Nanobody variants against a glutaredoxin domain-containing protein

Target sequence: MKKSTAIILFLMLCLGQQLSAQQNQSKTTPVSEKKVMIVYGSDECHHCTDTKKYLKENNIEFVFYDIDKNQEALKEMLFKLKNANISLNNLSIPVIDKQGVIFTNDIPFEAFLKKLN

Starting nanobody sequence: EVQLVESGGGLVQPGGSLRLSCAASGFTISDNGMSWVRQAPGKGLEWIGRITTGGSTLYNPSLQSLVTISRDNSKNTLYLQMNSLRAEDTATYYCARNSAFRESSSGYWGQGTTVTVSS

Folding the sequences together gives this model.
């Protein structure tokens, strides 16, 4: 029936626009909104574990993603590194997204931890 | 008892193709995420890609058109197919279990296999 086909195509177009708007709304979420720090790392990584401990001890909110167990988090980390022009050569974890500022564990670890404040 | 052994490296001409193998023992590769990394002479480690337990792959975008990761679970072996090789692909290639980034890769890497791309 032509009416049912038109409704399906119309809804798919609306869903596509809604999905794009949701994606754009997520991307256009202002940096002025307080966002928790994201830590990309691994449970088998000593510096990642120490980073979580430091954040907890300093009462800094964060979300941790284990990139060994979560493929979408790994993909997200790689996308953010590319957009920040950070090479994957000699990449050290954890990787930090501090309210849109991307940096890695590429300096002495004590100095790296101070950047989390 | 965990062991990863890479093989299949050698001399290849520019534009050529090569398939590397990584034989695993002491664990089942299909129960783990598996990665390939490489190190060119005088350079740091470069992550190539990963295959999940479910068989999905993810690649370094700069290498995505050149490489394909696969596995043969019956042989407990991971593969890296490389095509259209260039001189800059000269490196030692390593397979790794799970994390292939610094600070968490110790003890789970093979000894590597060397690929030389030269005319």
């Amino acid at each position: 029936m032509k009416k049912s086909t038109a409704i399906i195509l119309f809804l798919m177009l609306c869903l596509g626009q809604q999905l794009s708007a949701q994606q754009n709304q997520s991307k256009t979420t202002p940096v002025s909104e307080k966002k928790v720090m994201i830590v990309y790392g691994s449970d088998e990584c000593h510096h990642c574990t120490d980073t979580k401990k430091y954040l907890k001890e300093n009462n800094i909110e964060f979300v941790f993603y284990d990139i060994d167990k979560n493929q979408e988090a790994l993909k997200e980390m790689l996308f953010k590194l590319k957009n920040a022009n950070i090479s994957l050569n000699n990449l050290s974890i954890p990787v930090i997204d501090k309210q849109g500022v991307i940096f890695t564990n590429d300096i002495p670890f004590e100095a790296f931890l101070k950047k989390l404040n | 008892e965990v062991q990863l052994v890479e093989s299949g490296g050698g001399l290849v001409q520019p534009g050529g193709s090569l398939r590397l193998s990584c034989a695993a023992s002491g664990f089942t590769i299909s129960d783990n995420g598996m990665s390939w990394v490489r190190q060119a002479p005088g350079k740091g480690l470069e992550w190539i890609g990963r295959i999940t337990t479910g068989g999905s792959t993810l690649y370094n975008p700069s290498l995505q058109s050149l490489v394909t990761i696969s596995r043969d679970n019956s042989k407990n072996t991971l593969y890296l197919q490389m095509n259209s090789l260039r001189a800059e692909d000269t490196a030692t290639y390593y397979c790794a279990r799970n994390s292939a980034f610094r600070e968490s890769s110790s003890g789970y890497w093979g000894q590597g296999t060397t690929v030389t791309v030269s005319s």

The target is a glutaredoxin domain-containing protein from Flavobacteriaceae. Its site combines helical residues (Q71, L74, K75, M77, L78, K82) with loop residues (E44, I67, D68, L88 to L91, I93). Numbering runs sequentially along each chain and follows no antibody scheme.

In the starting binder, F101 of CDR3 lies against target I67, L74, M77, L91 and I93, while R50 of CDR2 hydrogen-bonds to the backbone of target I67 and D68. Binder W47 and L58 rest on the helical surface. Every structure and outcome here is computed, and none has been tested experimentally. Each variant is built on and compared with the incumbent, the best design so far.

1. Q: Does S99N+F101M compromise binding relative to the starting design? A: Yes, the predicted loss is large. The variant cannot be placed reliably on the target, so there are no new contacts to read. Binder S99 has a backbone hydrogen bond to target D68, and F101 sits among hydrophobic side chains. Flexible methionine may be a poor substitute for that ring, although N99 could also contribute. The starting design stays.

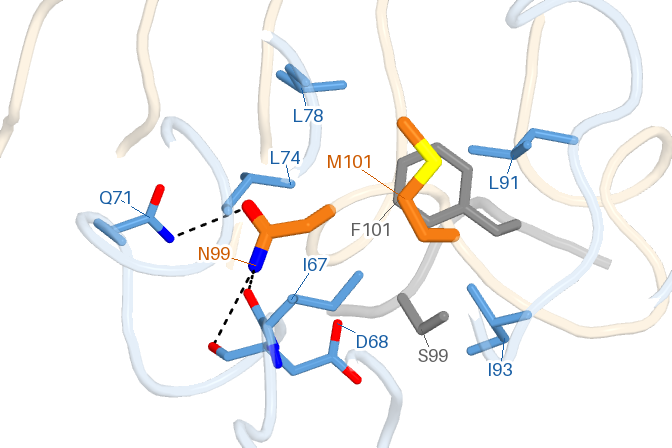
S99N+F101M near target I67, D68, L74, L91 and I93, with old side chains gray, new ones orange and target residues blue. Throughout, dashed lines are the polar contacts of just the one model drawn; the discussion ignores those that don't recur across predictions.

2. Q: Would S99H+R102T make the binder better? A: Probably not; it looks worse. Binder H99 keeps the backbone bond to target D68 and adds contacts there and at I67. However, T102 only grazes target C45 and I93, giving up arginine's hydrogen bonds to L91 and S92. Binder E103 also loses its bond to target H47, and binder L58 leaves target L78. A looser CDR3 may outweigh the added contacts.

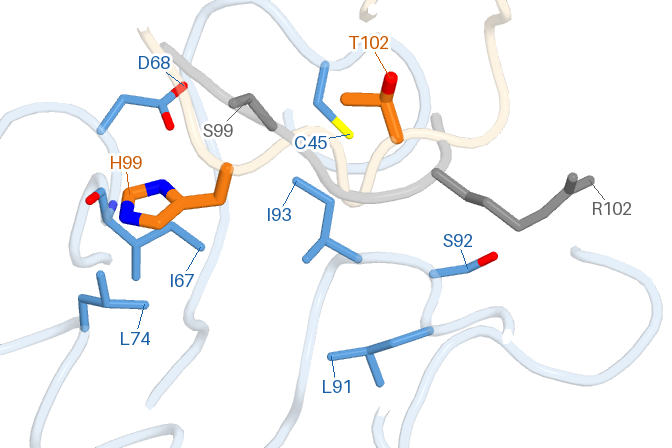
S99H+R102T with target C45, I67, D68, L91, S92 and I93.

3. Q: Is binding enhanced by the N98G+R102S variant? A: No, it is predicted to be diminished. Binder N98 leans on target D68, which G98 hardly reaches. S102 drops arginine's contacts with target N90, L91 and S92, and the bond from binder E103 to target H47 disappears. Both replacements remove contact, so either could be responsible.

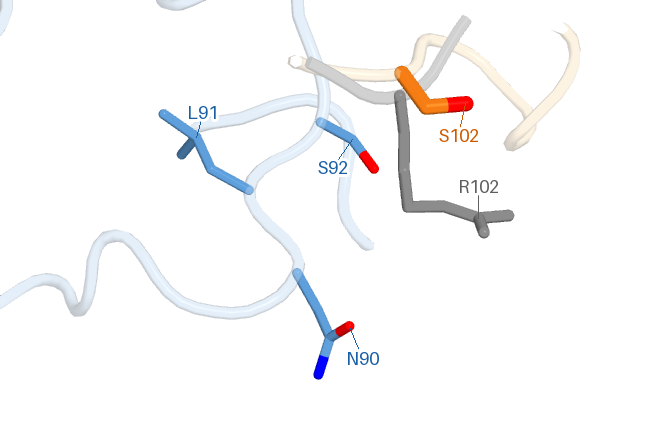
R102S beside target N90, L91 and S92.

4. Q: Does T57Y+F101I compromise binding relative to the incumbent? A: Yes, severely, according to the prediction. No dependable arrangement of the complex emerges. In the incumbent, T57 only brushes target Q71, whereas F101 fills the hydrophobic patch. Together with variant 1, this suggests that the patch favors a broad aromatic ring over an aliphatic side chain, though neither variant changes F101 alone.

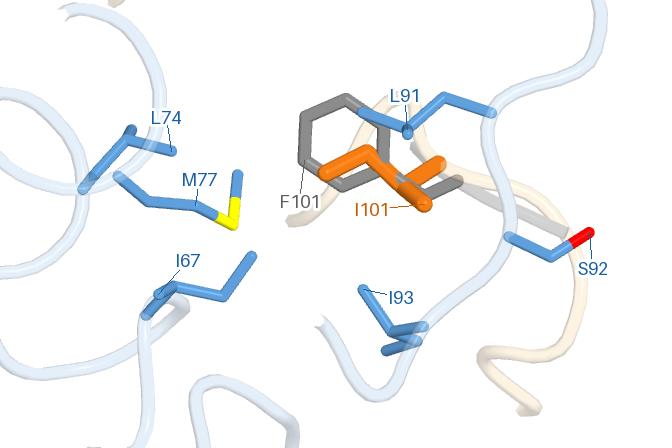
F101I among target I67, L74, M77, L91 and I93.

5. Q: Would T52D+L58I make the binder better? A: Probably, yes. Binder D52 keeps threonine's contact with target Q71 and adds a hydrogen bond, as a carboxylate readily does with an amide. I58 stays against target L74 and K75 while trading L78 for Q71. The backbones of binder S56 and L45 gain bonds to target Q71 and N90, respectively. Closer engagement of Q71 plausibly explains the gain, and both replacements are carried forward.

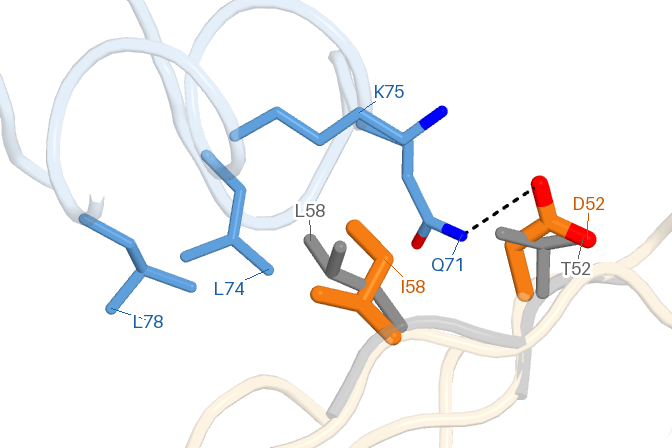
T52D+L58I with target Q71, L74, K75 and L78.

6. Q: Is binding enhanced by I58N+R102Q? A: No, modelled binding is greatly diminished. Binder N58 hydrogen-bonds to target Q71 but puts a polar group against L74, where isoleucine offers hydrocarbon. Q102 touches target C45 and abandons arginine's backbone pairing with L91 and I93, while binder E103 parts from target H47. Both the helical and loop contacts may suffer.

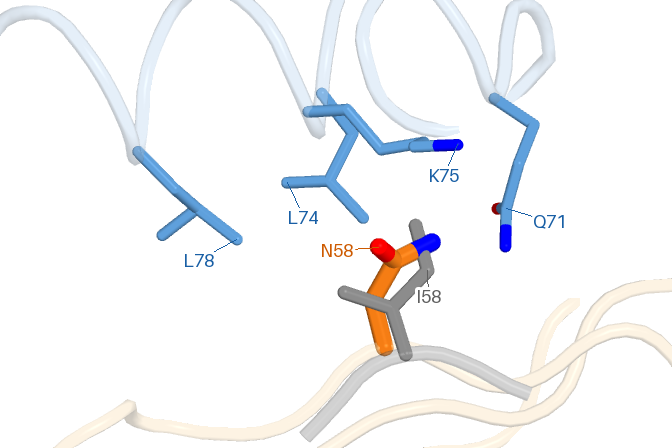
I58N beside target Q71, L74, K75 and L78.

7. Q: Does S56T+S104T compromise binding? A: No, it is predicted to roughly match the incumbent. Binder position 56 bonds to target Q71 through its backbone, which threonine preserves. S104 scarcely meets target E44 and C45, and T104 has no lasting contact. The bond from binder E103 to target H47 is lost without evident cost. Neither replacement is kept.

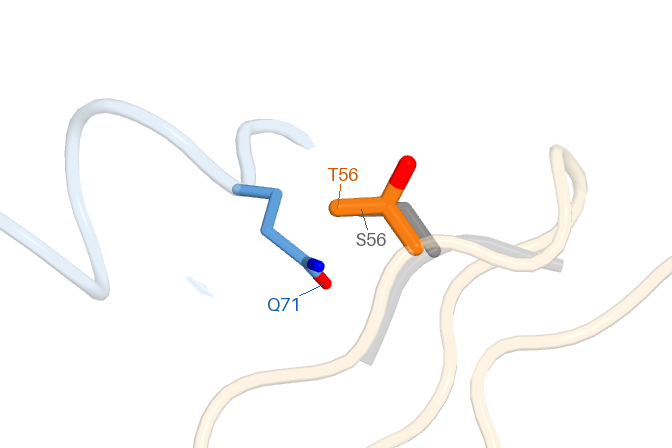
S56T next to target Q71.

8. Q: Would I58L+R102S make the binder better? A: Probably not; it looks unchanged. Binder L58 regains target L78, while S102 loses the backbone pairing with target L91 and I93. Binder F101 forms its own backbone bond to target I93 but leaves L74, and binder E103 loses its bond to target H47. Gains and losses may cancel, and the incumbent stays.

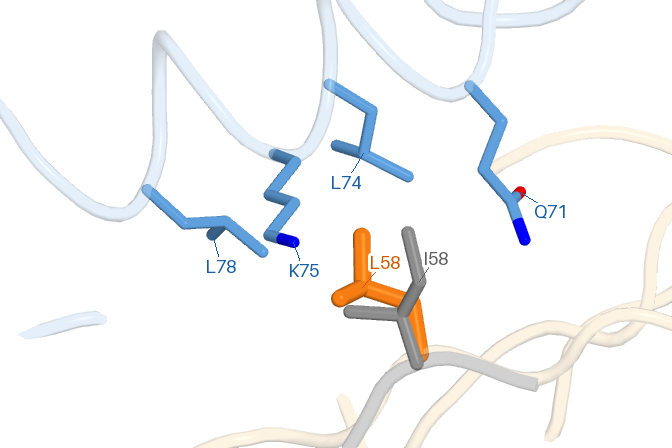
I58L with target Q71, L74, K75 and L78.

9. Q: Is binding enhanced by the T57H+S99H variant? A: No, computed binding is diminished. Binder H57 remains at the fringe of target Q71, like threonine. H99 keeps serine's hydrogen bonds to target D68 and also presses against I67, D68 and I93. The contacts do not explain the decline.

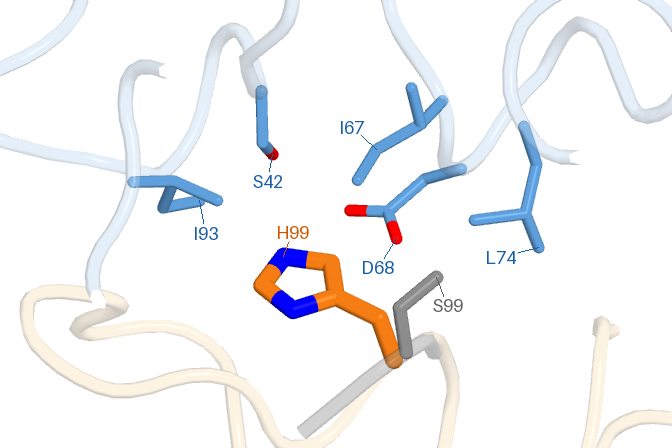
S99H near target I67, D68 and I93.

10. Q: Does I58L+E103P compromise binding? A: No, it is a predicted improvement. Binder L58 adds target L78 to its helical contacts. P103 exchanges glutamate's hydrogen bond with target H47 for contact along C45, H46 and H47, and its ring may stiffen CDR3. I58L also appears in variant 8, but with a different partner, so its share remains uncertain. Both replacements enter the incumbent.

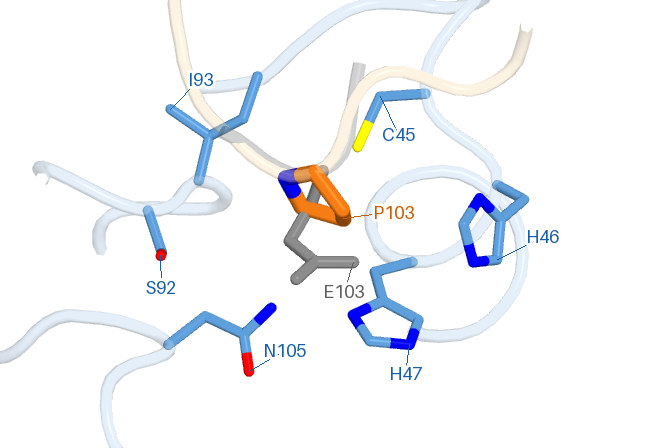
E103P beside target C45, H46 and H47.

11. Q: Would D52T+R102S make the binder better? A: Probably not; it looks far worse. Binder T52 still rests on target Q71, but binder R50, S56 and L58 lose their contacts with that residue. S102 also gives up the backbone pairing with target L91 and I93. New contacts elsewhere, with target N89 and I67, apparently cannot compensate.

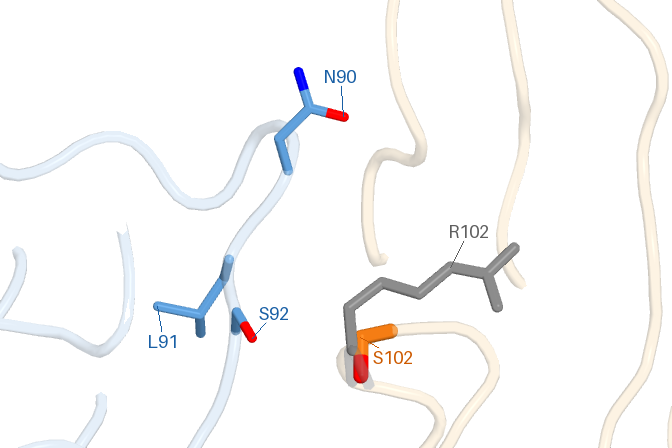
R102S with target N90, L91 and S92.

12. Q: Is binding enhanced by D52T+N98G? A: No, it is expected to fall sharply. Binder T52 and G98 only skim target Q71 and D68, where D52 and N98 sit closely. Binder R50 gains a bond to target I67, but binder P103 leaves target H46. As in variant 11, binder R50 and S56 lose their bonds to target Q71, suggesting that T52 unsettles this part of CDR2.

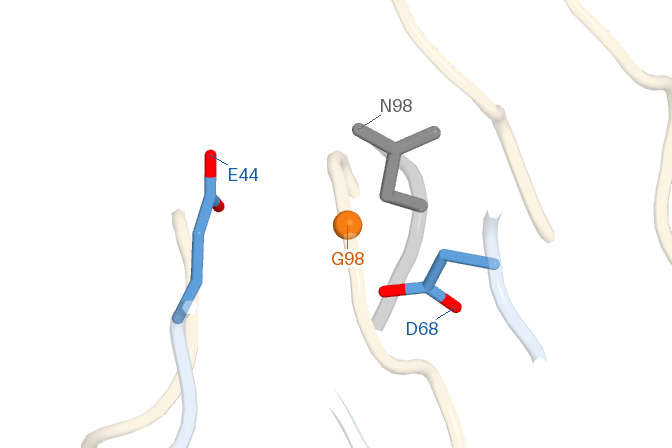
N98G near target E44 and D68.

13. Q: Does R50Y+P103L compromise binding? A: Yes, heavily, in the prediction. Binder Y50 lies against target L74 but lacks arginine's hydrogen bonds to Q71 and the D68 backbone. L103 keeps none of proline's steady contacts with target C45 to H47. Binder D52 and S56 also release target Q71, and binder R102 loses its bond to target L91. A rigid ring at 50 may be unable to reach the same polar partners, though L103 could share the blame.

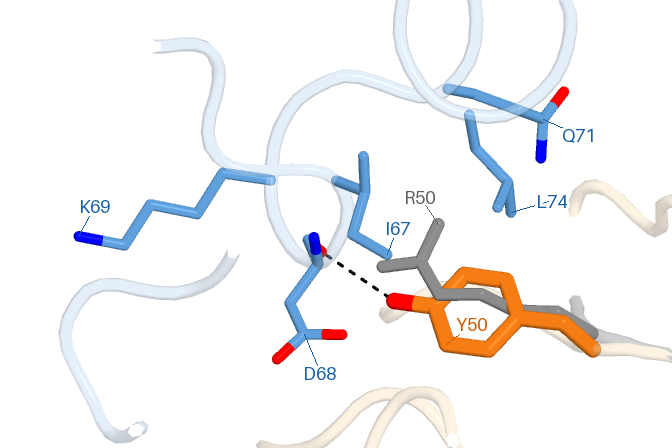
R50Y among target I67, D68, Q71 and L74.

14. Q: Would R50K+D52G make the binder better? A: Probably, yes. Binder K50 keeps the bonds to target Q71 and the D68 backbone, adds another to the I67 backbone, and lies along L74. G52 gives up most of aspartate's contact with target Q71, while binder S99 gains a bond to the backbone of target I67. Lysine's compact charged tip may suit these backbone carbonyls, with glycine perhaps making room. Both replacements are carried forward.

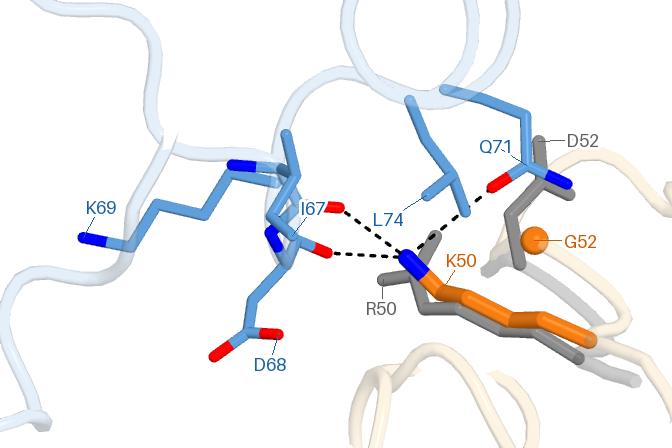
R50K+D52G with target I67, D68, Q71 and L74.

15. Q: Is binding enhanced by the K50G+L58D variant? A: No, predicted binding is much diminished. Binder G50 loses lysine's hydrogen bonds. D58 forms a salt bridge with target K75 but leaves Q71, L74 and L78. The nanobody shifts, gaining backbone bonds to target D68, K69 and N89 while its framework lets go of target N90 and L88. The charge pair seems a poor exchange for the lost polar and hydrophobic contacts.

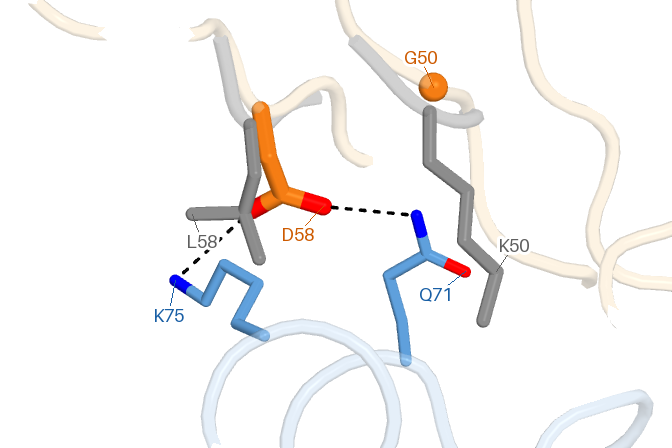
K50G+L58D near target Q71 and K75, with the old binder superimposed on the new pose.

16. Q: Does L58Y+R97T compromise binding? A: Yes, the computed penalty is large. The variant has no trustworthy placement, so the cause is uncertain. Tyrosine may be too bulky where binder L58 meets target Q71, L74, K75 and L78. Binder R97 hardly contacts target E44, but it could help maintain the shape of CDR3.

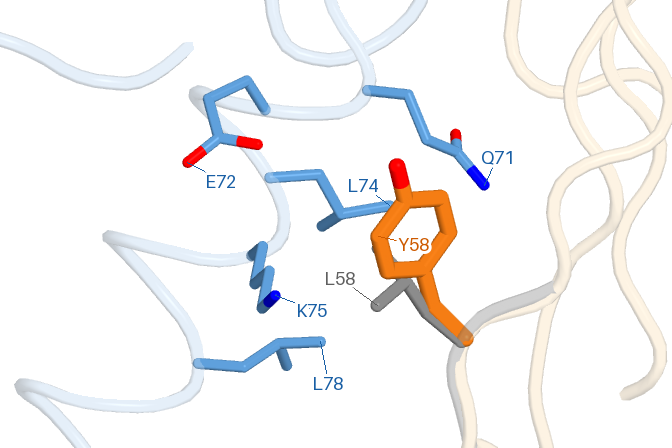
L58Y near target Q71, L74, K75 and L78, with the variant superimposed on the incumbent's pose.

17. Q: Would K50R+R102S make the binder better? A: Probably not; it looks far worse. Binder R50 gains a salt bridge with target D68 but loses lysine's bonds to I67 and Q71. Binder L58 leaves target L78, and binder S99 loses its bond to target I67, although binder S56 and F101 gain hydrogen bonds. Position 102 only grazes target I93 before and after. The contacts therefore point toward position 50, without excluding an effect of S102 on loop shape.

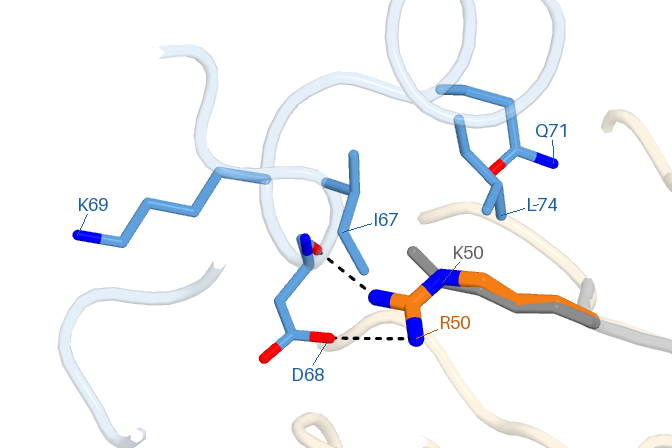
K50R beside target I67, D68, Q71 and L74.

The best design overall is variant 14, predicted to be far better than the start. It differs from the start by R50K+T52G+E103P, with position 58 back at leucine.

Final nanobody sequence: EVQLVESGGGLVQPGGSLRLSCAASGFTISDNGMSWVRQAPGKGLEWIGKIGTGGSTLYNPSLQSLVTISRDNSKNTLYLQMNSLRAEDTATYYCARNSAFRPSSSGYWGQGTTVTVSS

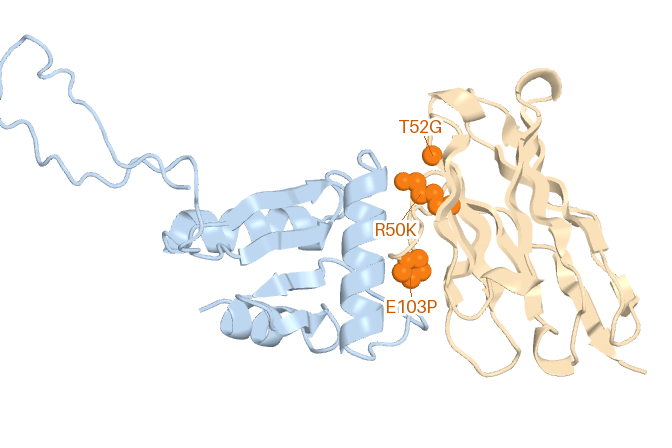
The whole final complex, with the target pale blue, the binder pale orange and the side chains that differ from the start as orange spheres.

The predictions favor a hydrophobic center bordered by hydrogen bonds, although paired replacements make each single-position preference an inference. Binder position 101 is best left as phenylalanine, against target I67, L74, M77, L91 and I93. Position 58 suits leucine or isoleucine, with leucine reaching target L78. Position 50 favors a flexible hydrogen-bond donor for target Q71 and the backbone of I67 and D68, preferably lysine alongside binder G52. Small polar side chains at binder 98 and 99 complete the contacts around target D68. The framework contributes too: W47 rests on target L78 and L88, and the L45 backbone pairs with target N90.

Binder R102 and P103 are worth retaining, though neither is a main contact in the final complex. Proline arrives with an improvement, and every variant replacing R102 fares worse except variant 8.

The predictions discourage methionine or isoleucine at binder 101, asparagine, aspartate or tyrosine at 58, glycine or tyrosine at 50, a return to threonine at 52, glycine at 98, and larger side chains at 99. They also give no support to gaining a salt bridge with target D68 or K75 at the expense of the surrounding hydrogen bonds and hydrophobic contact.